Reading the interface of a minibinder against ribonuclease VapC

The starting design is a helical minibinder of 83 residues that rests its fourth and fifth helices against ribonuclease VapC from Actinomycetes. Every structure and binding outcome described here is predicted by computation, and none is measured.

Target sequence: MIVLDASAAVEWLLGRPAAPEVAAHLADPDTIVNAPSTLGVEVASAMRGLVRGGYAGPERGRQAISDLSAADIVLHDPSPLLQRAWQLRDNLSIYDGVYVALAEVLDATLVTGDARIGRAPGITAAVDVVAVR

Starting binder sequence: MLEIFEKYKGKPEEAIKKFEEILKGDKGDKKEAVKKMMKGMVEYLKKRGNKKAQKLLEEAAKSDLSEQQLWKNLRTLIKKLLR

A model of the two together, with the target as the first chain:
């Protein structure tokens, strides 16, 4: 069982070098992929930034949002996770803290493209960093 | 709802279709119908001793999500767990 964050989702949606690793989780019938229900908004925001920066075309952004919507990802209400995210706020954004809190509640591995999350003190979830740059 | 999960064990697509038929015929609160189906799946998982999947489904069923999001969750879990 895993929790997929927005950075790892973007790696998958853009076909970056870590995409095969993320795709393997989504295709594995024995793996349940989880995320906060805000994942779509965060991915769309990241795609907007890439389009504005010239790293992707607008159609690539539209397709990424469509592909994410179709993916077999179990969605969770972030509201019960906010107090734990608040506890972690000295080292993680509230956005990142919600993913960590979900992984802790589910006893799941957090799959992320952001190595900084794996180094944050006080996290009780396993962290799998997929992007190597 | 337990009996449907047992009947369609190994047949996730058929189970999904059966639940779609039930939702189409339900004149009450469809969100509550989906939650009832999720509770039936919790009972199914309890019988199989799958504690981690049981906990996941209990958390998903408590979520303050839309009917569409809850239904997406149930479909996903049936595809993964009823195969």
């Amino acid at each position: 069982m895993i929790v997929l964050d927005a950075s790892a989702a973007v790696e998958w949606l853009l076909g970056r070098p870590a995409a095969p690793e993320v795709a393997a989780h989504l295709a594995d019938p024995d793996t349940i992929v989880n995320a906060p229900s805000t994942l779509g908004v965060e991915v769309a925001s990241a795609m907007r930034g890439l389009v504005r920066g010239g790293y992707a075309g607008p159609e690539r952004g539209r397709q990424a949002i469509s592909d994410l919507s179709a993916a077999d990802i179990v969605l969770h209400d972030p509201s019960p996770l906010l107090q734990r995210a608040w506890q972690l706020r000295d080292n993680l954004s509230i956005y990142d803290g919600v993913y960590v809190a979900l992984a802790e509640v589910l006893d799941a591995t957090l799959v992320t493209g952001d190595a900084r999350i794996g180094r944050a003190p006080g996290i009780t979830a396993a962290v799998d960093v997929v992007a190597v740059r | 709802m337990l009996e449907i999960f047992e009947k369609y064990k190994g047949k996730p697509e058929e189970a999904i279709k059966k639940f779609e038929e039930i939702l189409k015929g339900d004149k009450g609160d469809k969100k509550e119908a989906v939650k009832k189906m999720m509770k039936g799946m919790v009972e199914y998982l309890k019988k199989r001793g799958n504690k981690k999947a049981q906990k996941l489904l209990e958390e998903a069923a408590k979520s303050d999500l839309s009917e569409q999001q809850l239904w997406k969750n149930l479909r996903t879990l049936i595809k993964k767990l009823l195969r």

The binder's fifth helix follows the target's Asp72 to Leu75 stretch and ends beside its Asp28 to Ile32 segment. The fourth helix meets the target's Met1, Ile32, Leu106 and Asp107, and the loop between these helices reaches its Asp77. All substitutions are in the binder, and each mutant is built on and compared with the current lead, initially the starting design.

What does Lys11→Gln + Thr76→Ile do? Lys11 is in a loop with no stable target contact, while Thr76, on the fifth helix, lies against the target's Asp72 and Val74.

Result: The modelled interaction gets much stronger, and this mutant becomes the current lead. Ile76 also reaches the target's Ile73, and the binder's Ser63 gains a hydrogen bond to the backbone of target Asp77. Gln11 stays clear of the interface, so the likelier cause is replacing threonine's hydroxyl with hydrocarbon that suits this largely nonpolar patch.

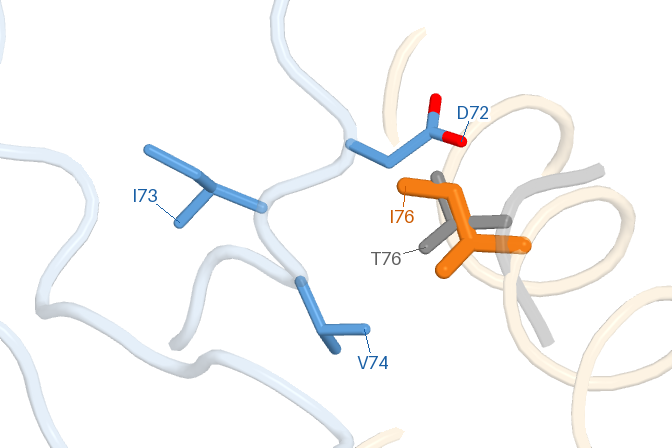
Thr76→Ile beside Asp72, Ile73 and Val74, with the old side chain gray, the new one orange and target residues blue. These views use one predicted model apiece and draw its polar contacts as dashes; the discussion ignores those that don't recur across predictions.

How does Glu13→Asp + Lys27→Thr + Leu81→Phe compare? Only Leu81, at the end of the fifth helix, touches the target, at Ile32.

Result: It scores far below the current lead. Phe81 still meets Ile32, but the binder's Lys52 no longer rests against target Asp107. The ring may be awkward here, though the contacts explain little of so large a drop.

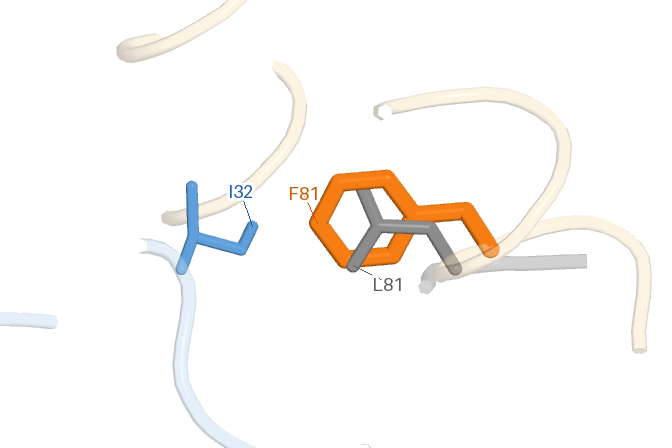
Leu81→Phe beside target Ile32.

What follows from Lys52→Arg + Asp64→Gln? Lys52, on the fourth helix, touches the target's Met1 and Asp107 and hydrogen-bonds to the Asp107 backbone. Loop residue Asp64 bonds through its backbone to target Asp77, close to that like charge.

Result: Predicted binding is reduced. Arg52 keeps the hydrogen bond but not the packing against Asp107. Gln64 touches Asp77 without bonding, and the binder's Ser63 and Gln69 lose their holds on target Asp77 and Leu75. These losses seem to outweigh any relief of charge repulsion.

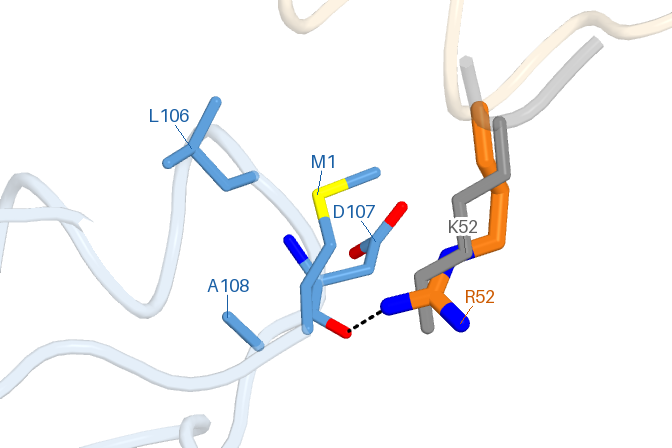
Lys52→Arg near target Met1, Leu106 and Asp107.

Where does Lys52→Ile + Arg83→Gln leave the design? Lys52 bridges the target's Met1 and Asp107, and the terminal Arg83 bonds to the backbone of target Pro29 and forms a salt bridge with Asp30.

Result: The modelled interaction gets weaker. Ile52 only grazes Met1, and Gln83 has no lasting contact. Both sites lose a long, positive side chain beside a target aspartate, and either loss could be responsible.

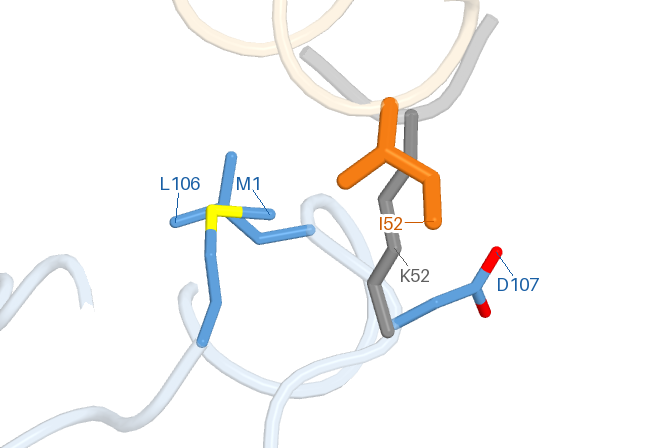
Lys52→Ile near target Met1, Leu106 and Asp107.

What is the effect of Ser63→Gln + Ile76→Thr? Loop residue Ser63 bonds to the backbone of target Asp77, and Ile76 covers the target's Asp72, Ile73 and Val74.

Result: Predicted binding is sharply reduced. Gln63 keeps the bond, but Thr76 loses Ile73, and the binder's Glu59, Asp64 and Lys80 each give up a contact. This supports a preference for isoleucine at 76, although Gln63 may share the blame.

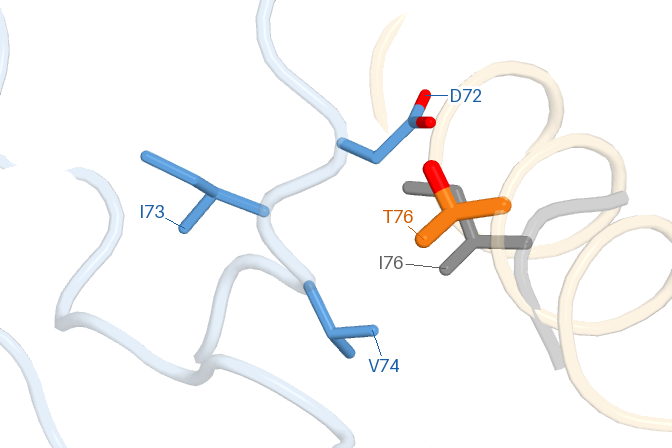
Ile76→Thr beside target Asp72, Ile73 and Val74.

How does the fifth helix respond to Lys72→Tyr + Asn73→Tyr + Ile76→Lys? Lys72 bonds to the backbone of target Ser69 and Ala71. Asn73 touches target Val74 and bonds to the Leu75 backbone, next to the patch under Ile76.

Result: The mutant scores far below the current lead, and no reliable placement on the target emerges. Bulky rings replace backbone-bonding side chains while a charge lands on nonpolar surface, any of which could unseat the helix.

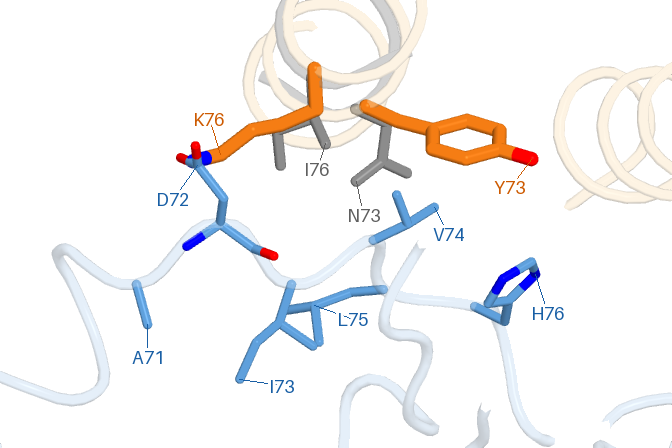
Asn73→Tyr + Ile76→Lys laid onto the earlier design's pose, along target Ala71 to His76.

What happens with Lys18→Glu + Leu45→Met + Glu59→Leu? The first two make no regular target contact, while Glu59, on the fourth helix, lies against the target's Val105 and Leu106.

Result: Predicted binding is improved, and all three substitutions pass into the current lead. Leu59 sits against the target's His76 and Leu106, plausibly a better setting for hydrocarbon than for a carboxylate, though its effect is not isolated. The binder's Lys55 loses a bond to the backbone of target Val105, Lys80 gains packing on target Thr31, and Lys52 now shows a salt bridge with target Asp107.

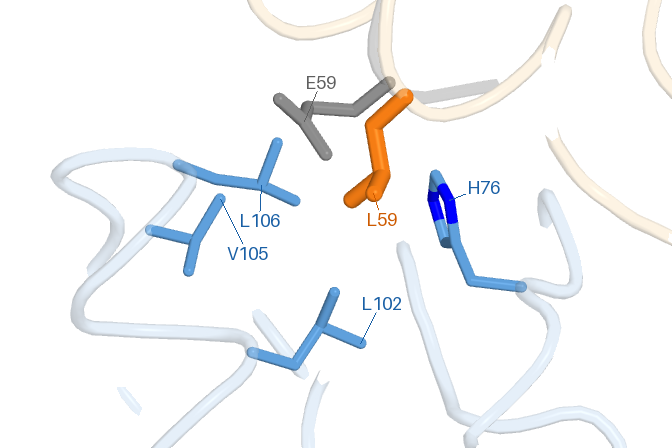
Glu59→Leu among target His76, Leu102, Val105 and Leu106.

What comes of Lys52→His + Leu56→Thr + Asn73→Met? Lys52 pairs with target Asp107, Leu56 on the same helix nestles among the target's Met1, Ile32 and Leu106, and Asn73 bonds to its Leu75 backbone.

Result: The modelled interaction gets much weaker, and the binder's position becomes uncertain. Both helices are altered at once, probably losing charge pairing, hydrophobic bulk and hydrogen bonding together, so no single cause stands out.

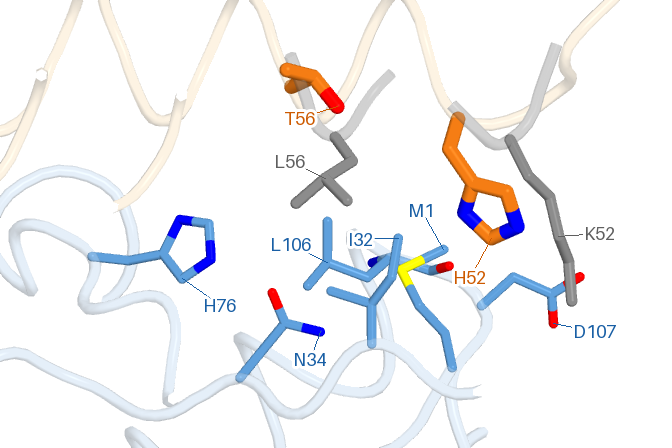
Lys52→His + Leu56→Thr laid onto the earlier design's pose, near target Met1, Ile32, Leu106 and Asp107.

How does Lys52→Tyr + Lys80→Val fare? Lys52 holds target Asp107. Lys80, on the fifth helix, bonds to the backbone of target Asp28 and Thr31 while lying along Pro29, Thr31 and Ile32.

Result: It scores far below the current lead, with no dependable binding pose. Valine lacks both the reach and the amino group of Lys80, and tyrosine cannot form a salt bridge, so two anchors are probably lost.

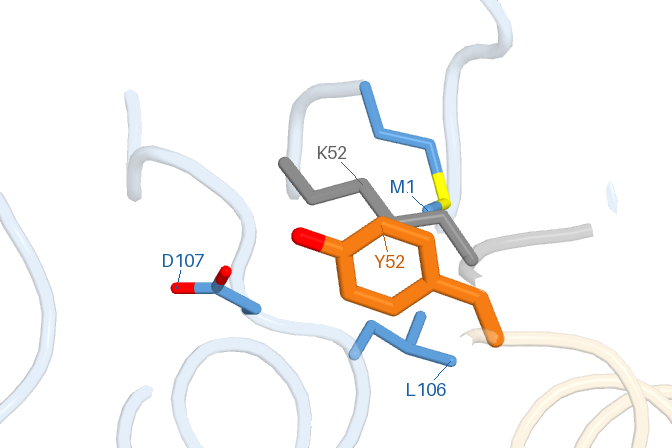
Lys52→Tyr laid onto the earlier design's pose, near target Met1, Leu106 and Asp107.

What does Met38→Phe + Asp64→Asn do? Met38, on the third helix, has no stable target contact, and Asp64 bonds through its backbone to target Asp77.

Result: Predicted binding is essentially unchanged, and the current lead stays. Asn64 makes the same bond and Phe38 remains off the interface. A bond made by the main chain need not depend on the side chain's charge.

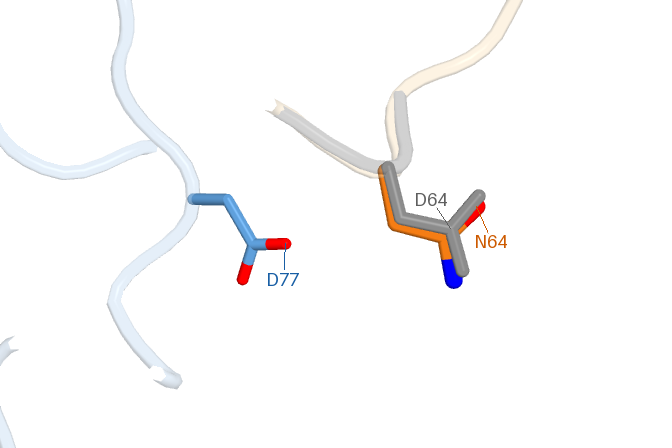
Asp64→Asn beside target Asp77.

Where does Lys52→Tyr + Leu81→Gly stand? Lys52 links to the target's Met1 and Asp107, and Leu81 rests on its Ile32.

Result: The modelled interaction gets much weaker. Tyr52 touches Met1 and Leu106 but lets go of Asp107, and Gly81 loses Ile32. The binder's Leu56 and Leu59 both come off Leu106 as its Lys55 moves in. The fourth helix appears to shift, and glycine may also fray the end of the fifth.

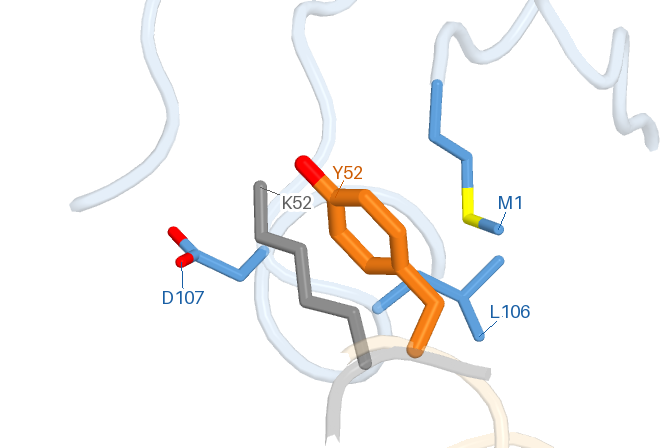
Lys52→Tyr near target Met1, Leu106 and Asp107.

What follows from Ser63→Arg + Lys79→Ile? Ser63 bonds to the backbone of target Asp77, and Lys79, on the fifth helix, forms a salt bridge with target Asp72.

Result: Predicted binding is greatly reduced. Neither new residue keeps a contact, and the binder's Lys62 and Asp64 now lie against Asp77, the latter bringing like charges together. The missing salt bridge and the rearranged loop are both plausible causes.

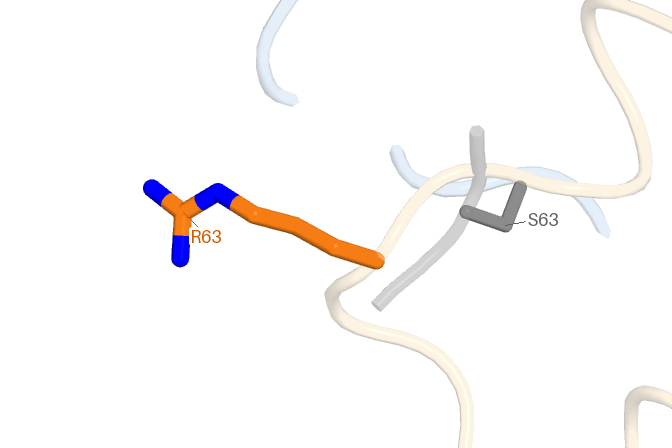
Ser63→Arg with the old binder laid onto the new pose, and no target residue close enough to be drawn.

How does Tyr44→Phe + Asp64→Asn compare? Tyr44, on the third helix, is outside the interface, while Asp64 has its main-chain bond to target Asp77.

Result: The mutant scores about level with the current lead and does not replace it. Asn64 retains the bond. The binder's Leu65 gains contact with Asp77 as Ser63 loses its bond there, suggesting that the serine's bond is not indispensable.

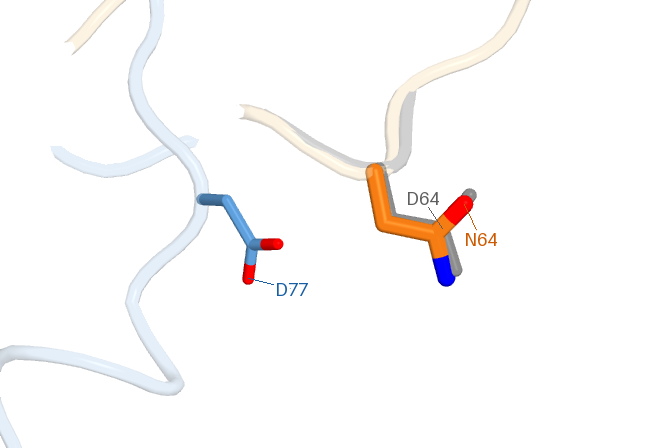
Asp64→Asn next to target Asp77.

What is the effect of Asp26→Ala + Lys47→Gln + Asp64→Asn? Asp26, in a loop, and Lys47, on the third helix, have no lasting target contact. Only Asp64 meets the target, at Asp77.

Result: The modelled interaction holds about steady, and nothing is carried forward. Asn64 again preserves the backbone bond, so aspartate and asparagine look interchangeable here.

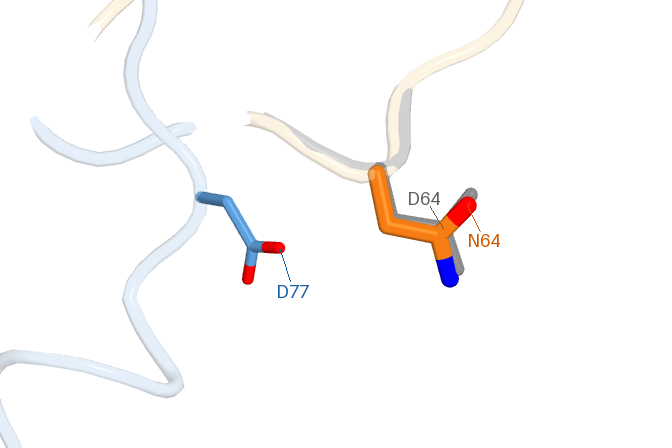
Asp64→Asn with target Asp77.

What happens with Lys52→Met + Lys79→Trp? These lysines form salt bridges with the target's Asp107 and Asp72, respectively.

Result: Predicted binding is reduced. Met52 keeps only its contact with target Met1, and Trp79 finds no stable partner. Methionine resembles lysine in length but is uncharged, so the drop is consistent with charge mattering at one or both sites.

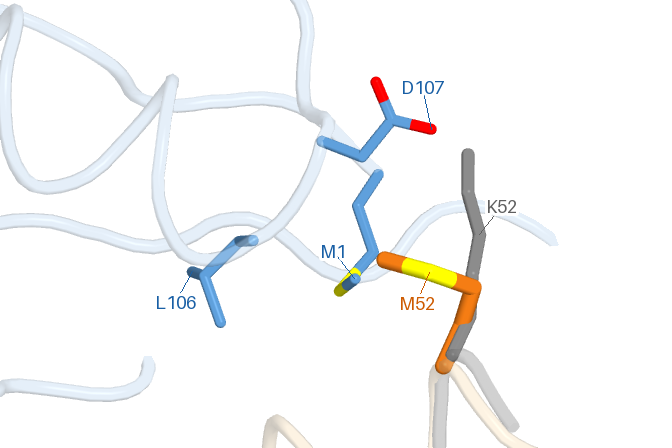
Lys52→Met near target Met1, Leu106 and Asp107.

How does Leu56→Thr + Asp64→Arg fare? Leu56 spans the target's Met1, Ile32 and Leu106, and Asp64 bonds through its backbone to target Asp77.

Result: It scores below the current lead. Arg64 keeps that bond, adds a salt bridge with Asp77 and hydrogen-bonds to target Ser79, but Thr56 reaches only Met1. The new polar contacts apparently fail to repay the lost hydrophobic packing.

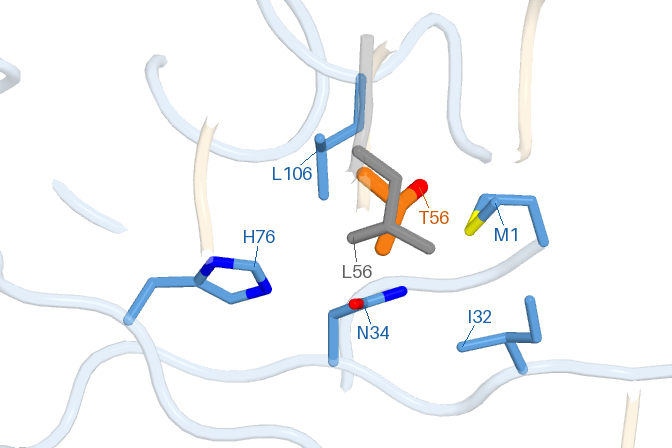
Leu56→Thr near target Met1, Ile32 and Leu106.

What comes of Leu56→Met + Ile76→Tyr? Leu56 sits among the target's Met1, Ile32 and Leu106, and Ile76 on its Asp72, Ile73 and Val74.

Result: The modelled interaction gets weaker. Both replacements keep the old partners, and Tyr76 adds target Ile32 and a bond to the Val33 backbone. However, the binder's Lys79 loses its salt bridge with target Asp72, and its Leu59 slips off target Leu106. The larger ring may push its neighbors out of place, though the flexible methionine could also contribute.

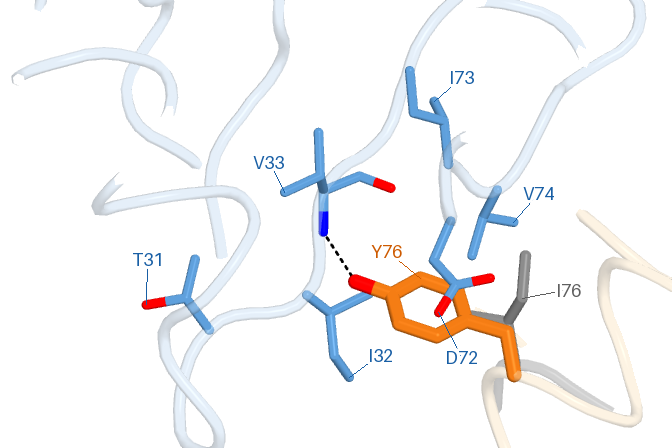
Ile76→Tyr near target Ile32, Val33, Asp72, Ile73 and Val74.

What does Val42→Ile + Leu56→Ala do? Val42, on the third helix, has no regular target contact, whereas Leu56 touches the target's Met1, Ile32 and Leu106.

Result: Predicted binding is reduced. Ala56 touches Met1 alone, and the binder's Lys52 loses its own contact with Met1. Like threonine, alanine seems too short to fill this hydrophobic site.

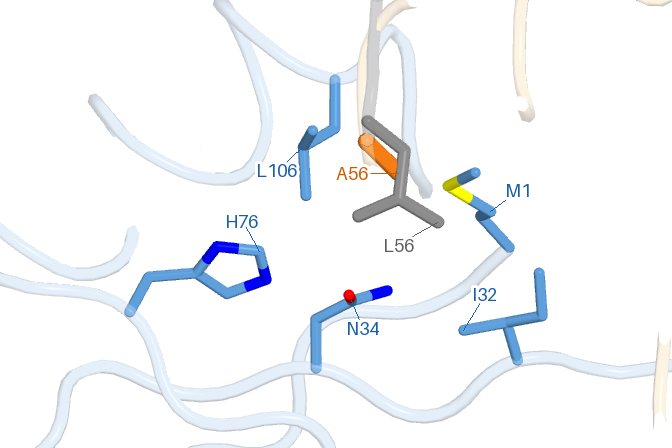
Leu56→Ala near target Met1, Ile32 and Leu106.

The best design overall carries Lys11→Gln + Lys18→Glu + Leu45→Met + Glu59→Leu + Thr76→Ile. It scores far above the starting design, and its interface is predicted with confidence.

Final binder sequence: MLEIFEKYKGQPEEAIKEFEEILKGDKGDKKEAVKKMMKGMVEYMKKRGNKKAQKLLELAAKSDLSEQQLWKNLRILIKKLLR

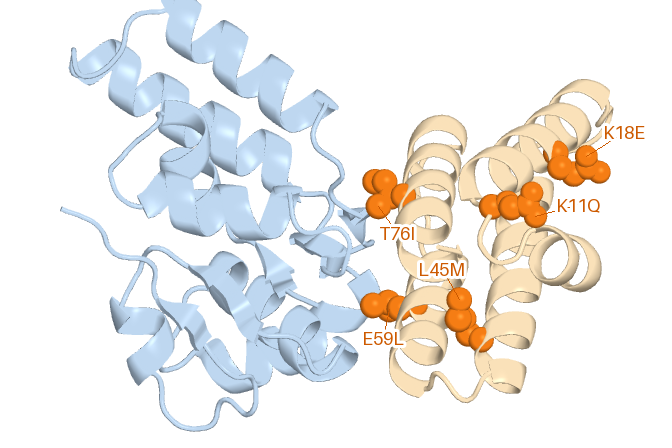
The whole final complex, with the target pale blue, the binder pale orange and side chains that differ from the start as orange spheres.

Because substitutions always came in groups, the lessons for each position are inferences. The predictions favor medium-sized aliphatic side chains at the center of the binder's interface: Ile76 over the target's Ile73 and Val74, Leu56 among its Met1, Ile32 and Leu106, Leu59 against its His76 and Leu106, and Leu81 on its Ile32. The binder's Leu77, never varied, also lies on target Ile32 and Val74.

Around these, the predictions favor positive side chains facing the target's aspartates: Lys52 for Asp107, Lys79 for Asp72 and Arg83 for Asp30. The binder's Lys72, Asn73 and Lys80 supply hydrogen bonds to the target's backbone, and its loop by target Asp77 does best with serine at 63 and aspartate or asparagine at 64. The changes to avoid, by these predictions, are replacing Lys52, shortening Leu56, putting polar or aromatic residues at 76, placing phenylalanine or glycine at 81, and exchanging the bonding lysines for hydrophobic residues.